# Fitting an antibody to the charged face of a helix bundle

The site on this bacterial four helix bundle protein poses a problem of mixed chemistry. Lysine, arginine and glutamate sit on its helices among aliphatic side chains and a tyrosine. The charged residues are themselves mixed, with a polar tip on a hydrocarbon stem, so a binder can pair with the charge, pack against the stem, or do both.

The target sequence: MVQKPKKLLNTHEDLEVYQIAFNLAMEIFELSKKFPGSEKYSLIDQIRRSSRSVCANLAEAWRRRRYKGSFLLRLNDAEAEAAESQVWLKFAVKCQYLDIETGRKLYGQYNKVLGLIVIMTNNADKWLLKTPKSPKP

The starting antibody Fv: VH: EVQLVESGGGLIQPGGSLRLSCAASGLIVGHQDMHWVRQAPGKGLEWVSVLLETGSTYYADSVKGRFTISRNNSKNTLYLQMNSLRAEDTAIYYCARDMLDSLDSWGQGTLVTVSS VL: DIQMTQSPSSVSASVGDRVTITCRASQGINNFLAWYQQKPGKAPQLLIYAASHLQSGVPPRFSGSGSGTDFTLTITSLQPEDFASYYCQQSLRLSSWTFGGGTKVEIK

Backbone model:
């Protein structure tokens, strides 16, 4: 059972969007083991790279919350990699490497990842770490 | 929950122009393949156009060169610019979200009537 | 373009009847076929995707079968809410989707 905890967000791993993206990357890793070997340095490489990059960019965005521009830039990169992962899922389904029911599930979970990133982007000020107020002369 | 709401339909004379809008909630238009489908009164469904998440567009032959599909990501809105309208373009126009080769979410449609 | 021939164009049936609707593609489309239901005055709704997979929330009395060129939608015990028009749709190529002509299911 997944509960909404009484939440103190200490690391990027506490983010719902990160947890979903990480599970997606791991599912893609396992599923892509069954893709044809001819795709090893193409579709397999690309979908593993992009799905993992979502996670990496979210982790970096979390660490850059002191600067709004840096935070938003990393969220934008995570968003782009999530959308790219959806493109690779479409190829996997159309090439029949992945059954359509599984493809629709993963695609839909990336829609949720994208939605959560957009919410964070639109509410960026709520995520920023405040700098200590300095005394004036 | 996904909601799609079309607007911009109306009565127009042949040769005129209209721009249809599809406001979306519960999905991000810029990250979906989005379609327009139309239905003439008393007739069946006719595919009109698609805008892929990648930005690529495709059109049915009957509207190619006259209609343009586009989006505004900041407004989360899909558009269909319809130029050089003809009587045979009279239809209810639906926007729909493509979920891996099937249209799993539809708006309620907006009526376009092209007549003198 | 891939032509989608749907038959019959209409069916008169009673509640409880088994209804079968067919759709034929002018060339092979693998399983890239969807079925839609449209009630009068309403937008279409997805019933079946990939020829045979039931969309979430669709009652199990609906089923789809077929591949290649010949496809069938079956309603195994017609209910009052099933009186509607039904459309098949092919999506083999991104550049040209086509719908069948539709089948109207009416009360006998």
């Amino acid at each position: 059972m997944v509960q909404k905890p009484k939440k103190l967000l200490n690391t990027h791993e506490d983010l719902e969007v990160y947890q979903i993206a990480f599970n997606l990357a791991m599912e893609i890793f396992e599923l892509s083991k069954k893709f044809p070997g001819s795709e090893k340095y193409s579709l397999i490489d690309q979908i593993r790279r992009s799905s993992r990059s979502v996670c990496a960019n979210l982790a970096e965005a979390w660490r850059r919350r002191r600067y709004k521009g840096s935070f938003l830039l990393r969220l934008n990169d995570a968003e782009a990699e999530a959308a790219e992962s959806q493109v690779w899922l479409k190829f996997a389904v159309k090439c029949q490497y992945l059954d359509i029911e599984t493809g629709r599930k993963l695609y839909g979970q990336y829609n949720k990842v994208l939605g959560l990133i957009v919410i964070m982007t639109n509410n960026a000020d709520k995520w920023l770490l405040k700098t200590p107020k300095s005394p004036k002369p | 929950e996904v909601q799609l709401v079309e607007s911009g339909g109306g009565l127009i004379q042949p040769g005129g122009s209209l721009r249809l809008s599809c406001a979306a909630s519960g999905l991000i238009v810029g990250h979906q393949d989005m379609h327009w489908v139309r239905q003439a009164p008393g007739k069946g469904l006719e595919w009109v156009s698609v805008l892929l998440e990648t930005g690529s567009t495709y059109y049915a032959d009957s509207v190619k060169g006259r209609f343009t599909i586009s989006r505004n990501n900041s407004k989360n809105t899909l558009y269909l610019q319809m130029n050089s309208l003809r009587a045979e373009d009279t239809a209810i126009y639906y926007c729909a979200r493509d979920m891996l080769d099937s249209l799993d979410s539809w708006g309620q449609g907006t009526l376009v009537t092209v007549s003198s | 373009d891939i032509q989608m021939t749907q038959s019959p164009s209409s069916v008169s049936a009673s509640v409880g009847d088994r209804v079968t609707i067919t759709c034929r593609a002018s060339q092979g489309i693998n399983n890239f076929l969807a079925w839609y239901q449209q009630k009068p005055g309403k937008a279409p709704q997805l019933l079946i995707y990939a020829a045979s997979h039931l969309q979430s929330g669709v009652p199990p009395r609906f089923s789809g079968s077929g591949s290649g060129t010949d496809f069938t939608l079956t309603i195994t015990s017609l209910q009052p809410e099933d009186f509607a028009s039904y459309y098949c749709q092919q999506s083999l190529r991104l550049s040209s989707w086509t719908f069948g002509g539709g089948t109207k299911v009416e009360i006998k």

HC and LC mark the binder's heavy and light chains, and numbering runs sequentially along each chain rather than following an antibody scheme. Every structure and outcome here reflects what a prediction model makes of the interface, and none is measured in a lab.

## The heavy chain near target Lys90

The first variant, HC D33Y/L52E/E53P, comes out ahead of the starting design in the prediction. In CDR-H1, HC Asp33 forms a salt bridge with target Lys90, whereas the new tyrosine packs against that lysine. In CDR-H2, HC Pro53 gives up the glutamate's contact with target Val87 and its hydrogen bond to target Tyr107. HC position 52 has no stable contact before or after, and HC Ile28 slips off target Leu114.

A ring against the lysine stem may be worth more than an exposed charge pair, but no single edit can take the credit. All three carry forward into the running best.

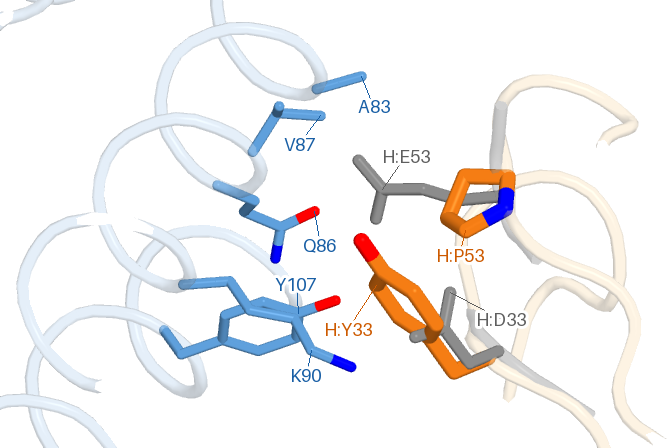
HC E53P/D33Y near target Ala83, Gln86, Val87, Lys90 and Tyr107, with old side chains in gray, new ones in orange and target residues in blue. Here and below, any dashes link polar atoms that lie close in one sampled model; a bond that most other predictions lack is treated as absent in the text.

## Around target Lys94 and Arg104

HC S102R with LC L92V comes out far behind the running best in the prediction. Beforehand, HC Ser102 in CDR-H3 hydrogen bonds to target Arg104, and LC Leu92 in CDR-L3 makes a backbone hydrogen bond to target Lys94. Afterward, the model cannot place the binder reliably, so there are no new contacts to read. A bulky positive side chain beside target Arg104 is a plausible cause.

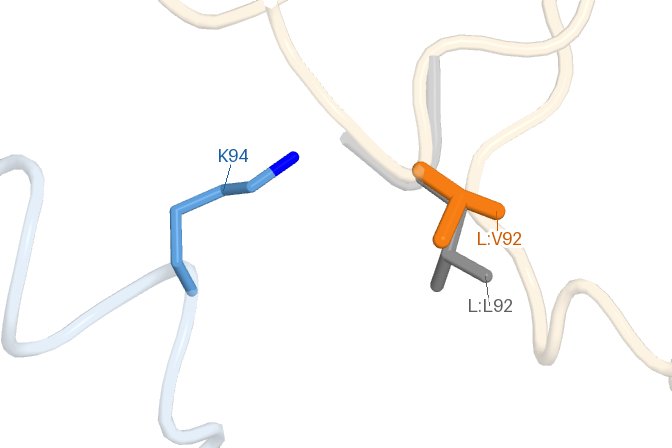
LC L92V beside target Lys94, with the variant overlaid on the earlier design's pose.

The prediction puts LC F32V/S91R behind. LC Phe32 in CDR-L1 lies against target Lys94, a contact the smaller valine does not keep. LC Ser91 in CDR-L3 has a backbone hydrogen bond to the same lysine, while its replacement brings positive charge close to target Lys90. CDR-H3 also loses packing on target Ile100, Gly103 and Lys94. Both the missing ring and charge repulsion probably contribute.

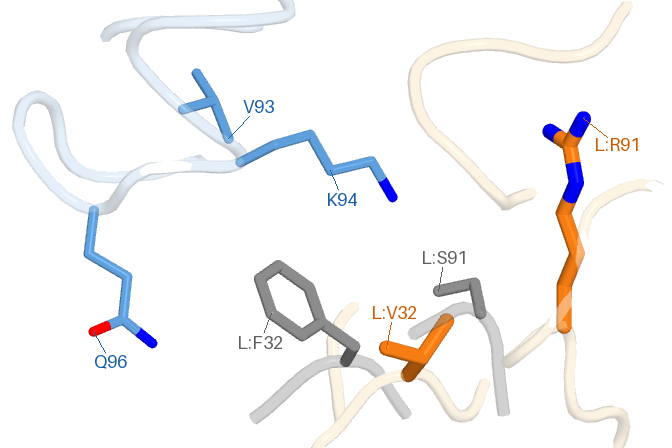
LC S91R/F32V with target Val93, Lys94 and Gln96.

With LC F32D/Y49F/L94I, the design lands far behind in the prediction. LC Asp32 exchanges ring packing for a salt bridge with target Lys94. In the framework, LC Phe49 still rests on target Ile100 and Arg104 as the tyrosine does, and LC Ile94 in CDR-L3 loses only a faint touch on target Lys90. The new charge pair may not repay the lost ring and the cost of stripping water from a carboxylate, although the missing tyrosine hydroxyl could matter too.

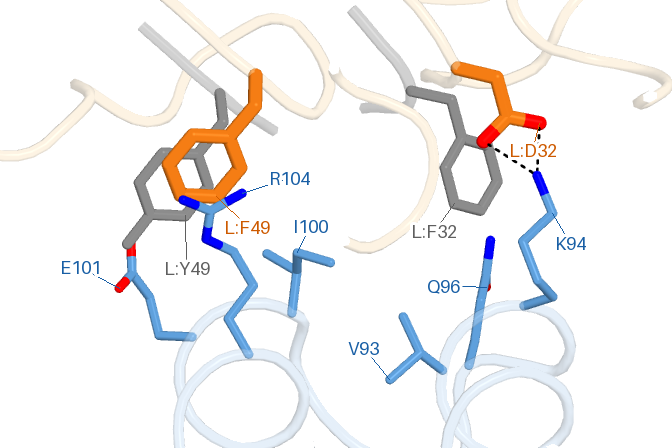
LC Y49F/F32D among target Val93, Lys94, Gln96, Ile100, Glu101 and Arg104.

## CDR-H1 and the light chain framework

HC G30R comes out ahead in the prediction. The glycine in CDR-H1 makes no lasting contact, while arginine reaches target Glu79 and forms a salt bridge. Because the edit stands alone, the gain belongs to it, most likely through a long side chain adding a charge pair without displacing another contact. HC Arg30 joins the running best.

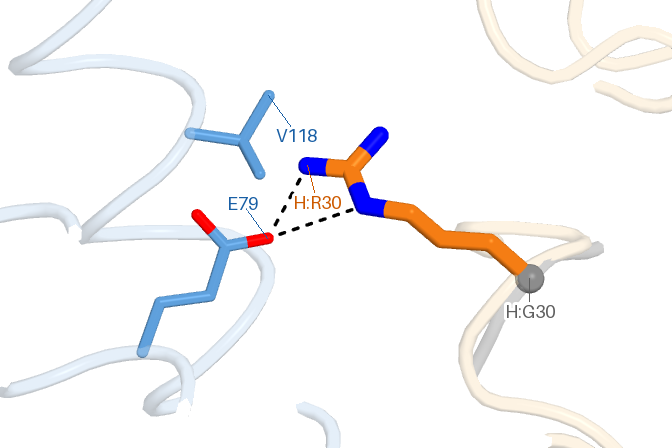
HC G30R with target Glu79 and Val118.

HC I28V/Q32N, in the same loop, falls behind in the prediction. Each edit shortens a side chain by one carbon. HC Val28 loses the isoleucine's packing on target Val118, and HC Asn32 only grazes target Asn111, to which the glutamine hydrogen bonds. The chemistry hardly changes, which suggests that reach matters at one or both positions.

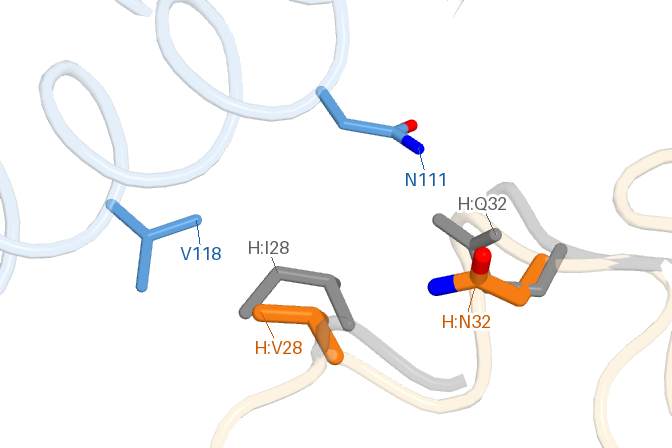
HC I28V/Q32N with target Asn111 and Val118.

Pairing HC R30A with LC Y49P leaves the variant far behind in the prediction. No dependable pose emerges, so only the old contacts offer clues. Alanine cannot form the salt bridge to target Glu79, and proline removes the aromatic ring that covers target Ile100 and Arg104. Proline may also distort the framework backbone leading into CDR-L2.

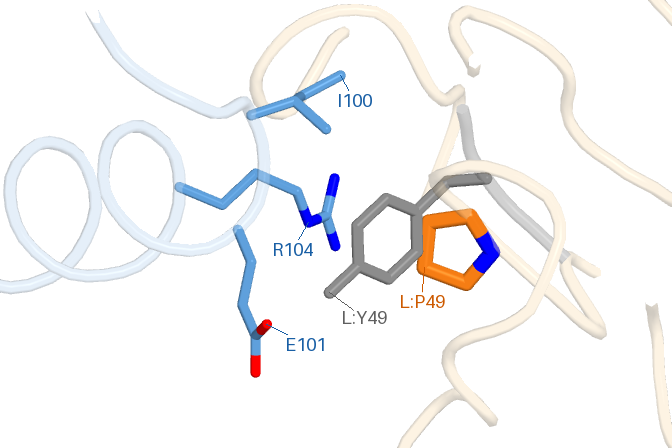
LC Y49P with target Ile100, Glu101 and Arg104.

## CDR-H3 and its surroundings

HC R97M with LC L94E comes out about level in the prediction. At the base of CDR-H3, methionine drops the arginine's slight touch on target Asn111, while LC Glu94 turns a marginal contact with target Lys90 into a salt bridge. Elsewhere, HC His31 gains packing on target Ala83 and HC Asp104 pairs with target Arg104. However, HC Met99 stops packing on that arginine, and HC Ser102 and LC Leu92 lose their hydrogen bonds to the target. Gains and losses appear to cancel, and neither edit is kept.

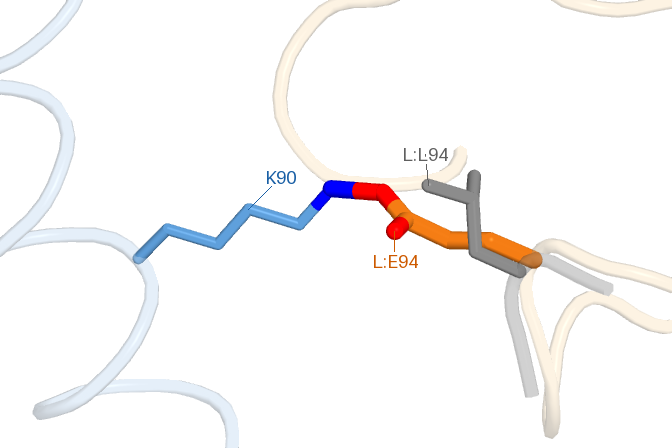
LC L94E beside target Lys90.

The variant HC R30E/R97T/D98L comes out behind in the prediction. HC Glu30 puts a negative charge near target Glu79, where arginine supplies a positive one. HC Thr97 loses a slight touch on target Asn111, and HC Leu98 brushes target Lys90 just as the aspartate does. CDR-H1 gains packing on target Ala83, Leu114 and Gly115, but HC Asp101 loses both its packing and its salt bridge with target Lys94. The disrupted charge pairs probably outweigh the added packing.

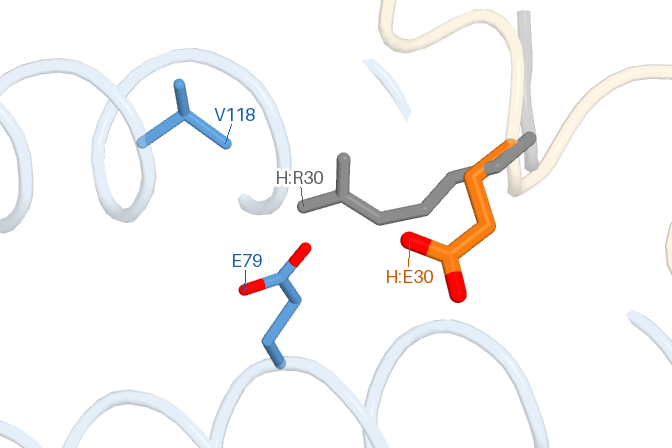
HC R30E with target Glu79 and Val118.

The prediction places HC R97K/L100V with LC S91R far behind. In the running best, HC Leu100 nestles among target Lys90, Ile100, Gly103, Arg104 and Tyr107, whereas HC Arg97 is only at the fringe of target Asn111. The variant has no trustworthy pose. Valine may be too short to fill the leucine's place, and LC Arg91 may again meet like charge, but these effects cannot be separated.

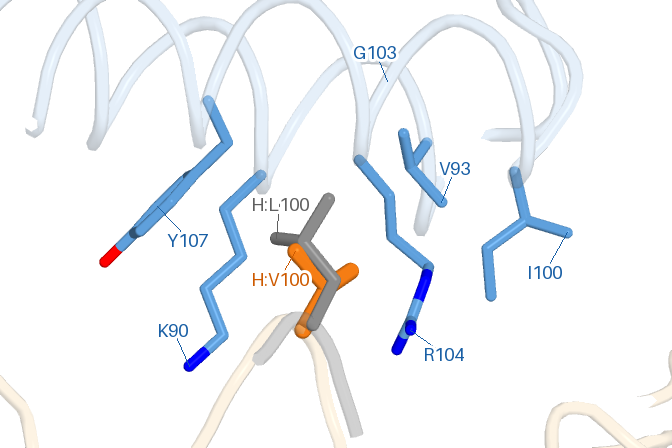
HC L100V among target Lys90, Val93, Ile100, Gly103, Arg104 and Tyr107.

Combining HC S102A with LC Y49L gives a rough tie in the prediction. LC Leu49 preserves the packing on target Ile100 and Arg104, suggesting that a large aliphatic side chain can stand in for the ring. HC Ala102 loses the hydrogen bond to target Arg104, but HC Asp104 picks up a salt bridge there, perhaps in compensation. HC Asp101 no longer packs against target Lys94. The running best stays as it is.

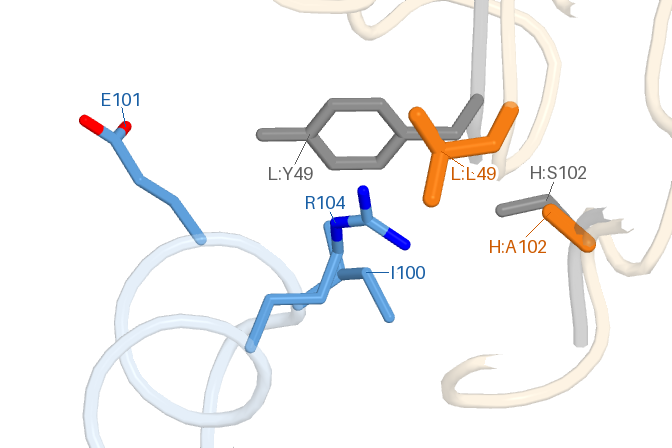
LC Y49L and HC S102A with target Ile100, Glu101 and Arg104.

HC M99Q comes out behind in the prediction. Glutamine keeps the backbone hydrogen bond to target Arg104 and the contact with target Tyr107, and it adds a hydrogen bond to target Asn111. Yet the methionine's packing on Arg104 disappears, HC Leu100 leaves target Ile100, and LC Ser91 and Leu92 lose their backbone bonds to target Lys94. A nonpolar side chain seems to seat this loop better, even when a polar one finds a partner.

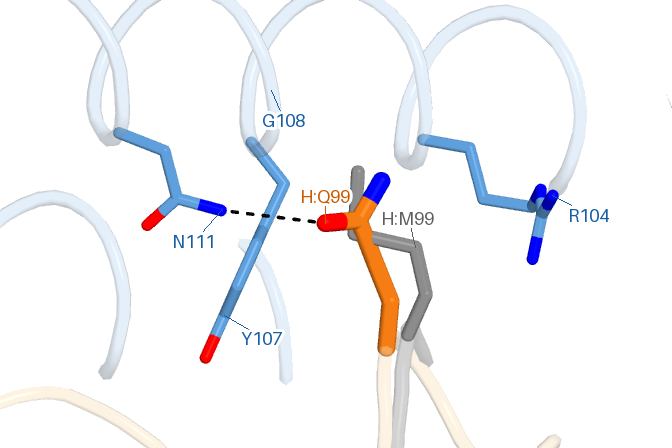
HC M99Q with target Arg104, Tyr107, Gly108 and Asn111.

## The flanks: the light chain and CDR-H1

LC F32Y/Q55E comes out ahead in the prediction. LC Tyr32 keeps an aromatic ring on target Lys94, and in CDR-L2, LC Glu55 turns the glutamine's hydrogen bond with target Arg104 into a salt bridge. Target Lys94 meanwhile loses its packing with HC Asp101 and its backbone bonds with LC Ser91 and Leu92. Adding charge to a side chain of nearly the same shape is a likely source of the gain, though the tyrosine may contribute. Both edits carry forward.

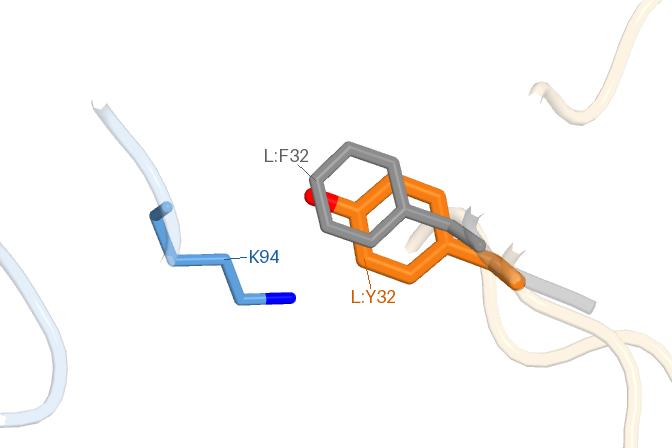
LC F32Y beside target Lys94.

HC I28N with LC H53G drops far behind the new running best in the prediction. HC Asn28 still lies against target Val118, but now offers a polar amide to a hydrophobic surface. In CDR-L2, glycine removes the packing of LC His53 on target Ile100 and may loosen the loop. Poorer cover of either nonpolar patch could explain the result.

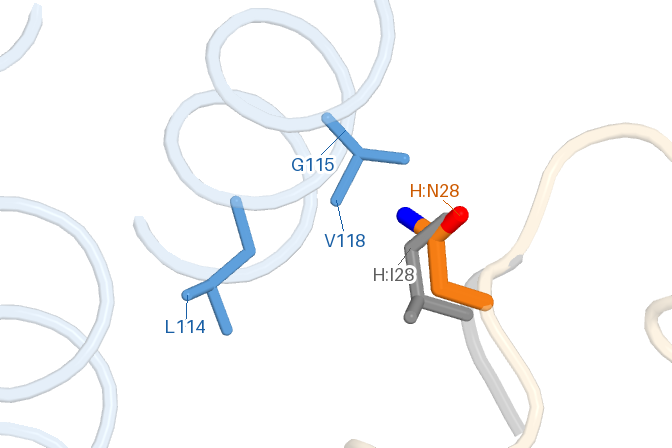
HC I28N with target Leu114, Gly115 and Val118.

In the prediction, HC R30H with LC Y49A comes out far behind. Histidine, shorter than arginine and mostly neutral, scarcely reaches target Glu79. LC Ala49 leaves target Ile100 and only skims target Arg104, and HC Leu100 also loses contact with Ile100. LC Leu92 regains its backbone bond to target Lys94, which apparently does little to offset the lost salt bridge and packing.

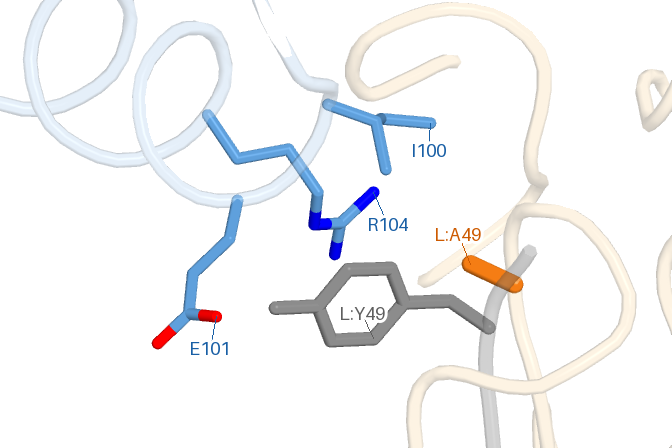
LC Y49A with target Ile100, Glu101 and Arg104.

The single edit HC I28A ends up behind in the prediction. Alanine makes only glancing contact with target Val118, where isoleucine packs. Further away, HC Met99 gains contact with target Gly108 and HC Tyr33 stops packing on target Lys90. Read alongside the valine and asparagine variants, this suggests that HC position 28 benefits from both length and nonpolar character.

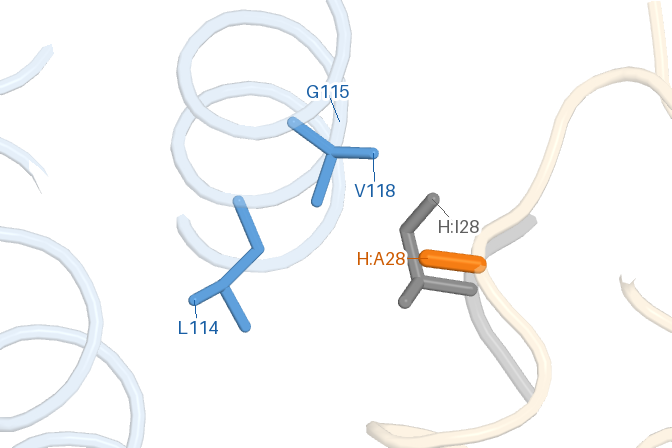
HC I28A with target Leu114, Gly115 and Val118.

## The whole interface

The best design overall carries HC G30R/D33Y/L52E/E53P and LC F32Y/Q55E. It comes out far ahead of the start in the prediction, and its interface is modelled with confidence.

Its sequence: VH: EVQLVESGGGLIQPGGSLRLSCAASGLIVRHQYMHWVRQAPGKGLEWVSVLEPTGSTYYADSVKGRFTISRNNSKNTLYLQMNSLRAEDTAIYYCARDMLDSLDSWGQGTLVTVSS VL: DIQMTQSPSSVSASVGDRVTITCRASQGINNYLAWYQQKPGKAPQLLIYAASHLESGVPPRFSGSGSGTDFTLTITSLQPEDFASYYCQQSLRLSSWTFGGGTKVEIK

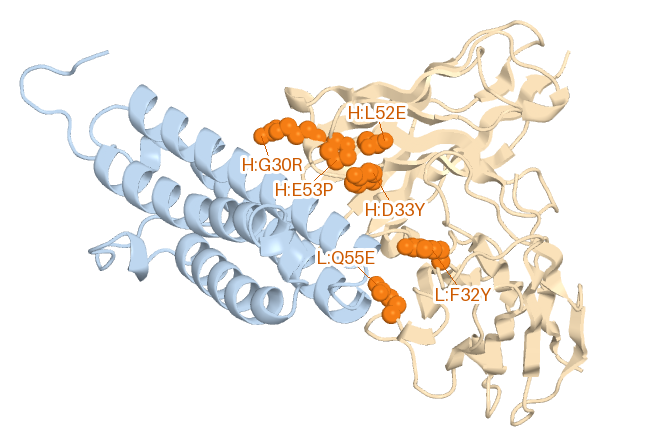
The final complex, with the target in pale blue, the binder in pale orange and side chains that differ from the start as orange spheres.

At the center of this site, the predictions favor large nonpolar side chains. HC Met99 and Leu100 cover target Tyr107 and Arg104, while a bulky residue at LC position 49 covers target Ile100 and Arg104, with LC Ala50 and His53 also resting on Ile100. Aromatic rings at HC position 33 and LC position 32 appear to suit target Lys90 and Lys94, respectively, though neither is tested alone. Toward the edge, HC Ile28 supplies the reach for target Val118, HC Gln32 hydrogen bonds to target Asn111, and HC His31 lies against target Glu79 and Leu114.

Around that packing, the predictions favor complementary charges: HC Arg30 for target Glu79, HC Asp101 for target Lys94 and LC Glu55 for target Arg104. They disfavor variants that bring like charge near target Glu79 or Lys90, shorten the side chains that reach nonpolar patches, or gain a polar contact by giving up the packing at HC position 99 or LC position 32.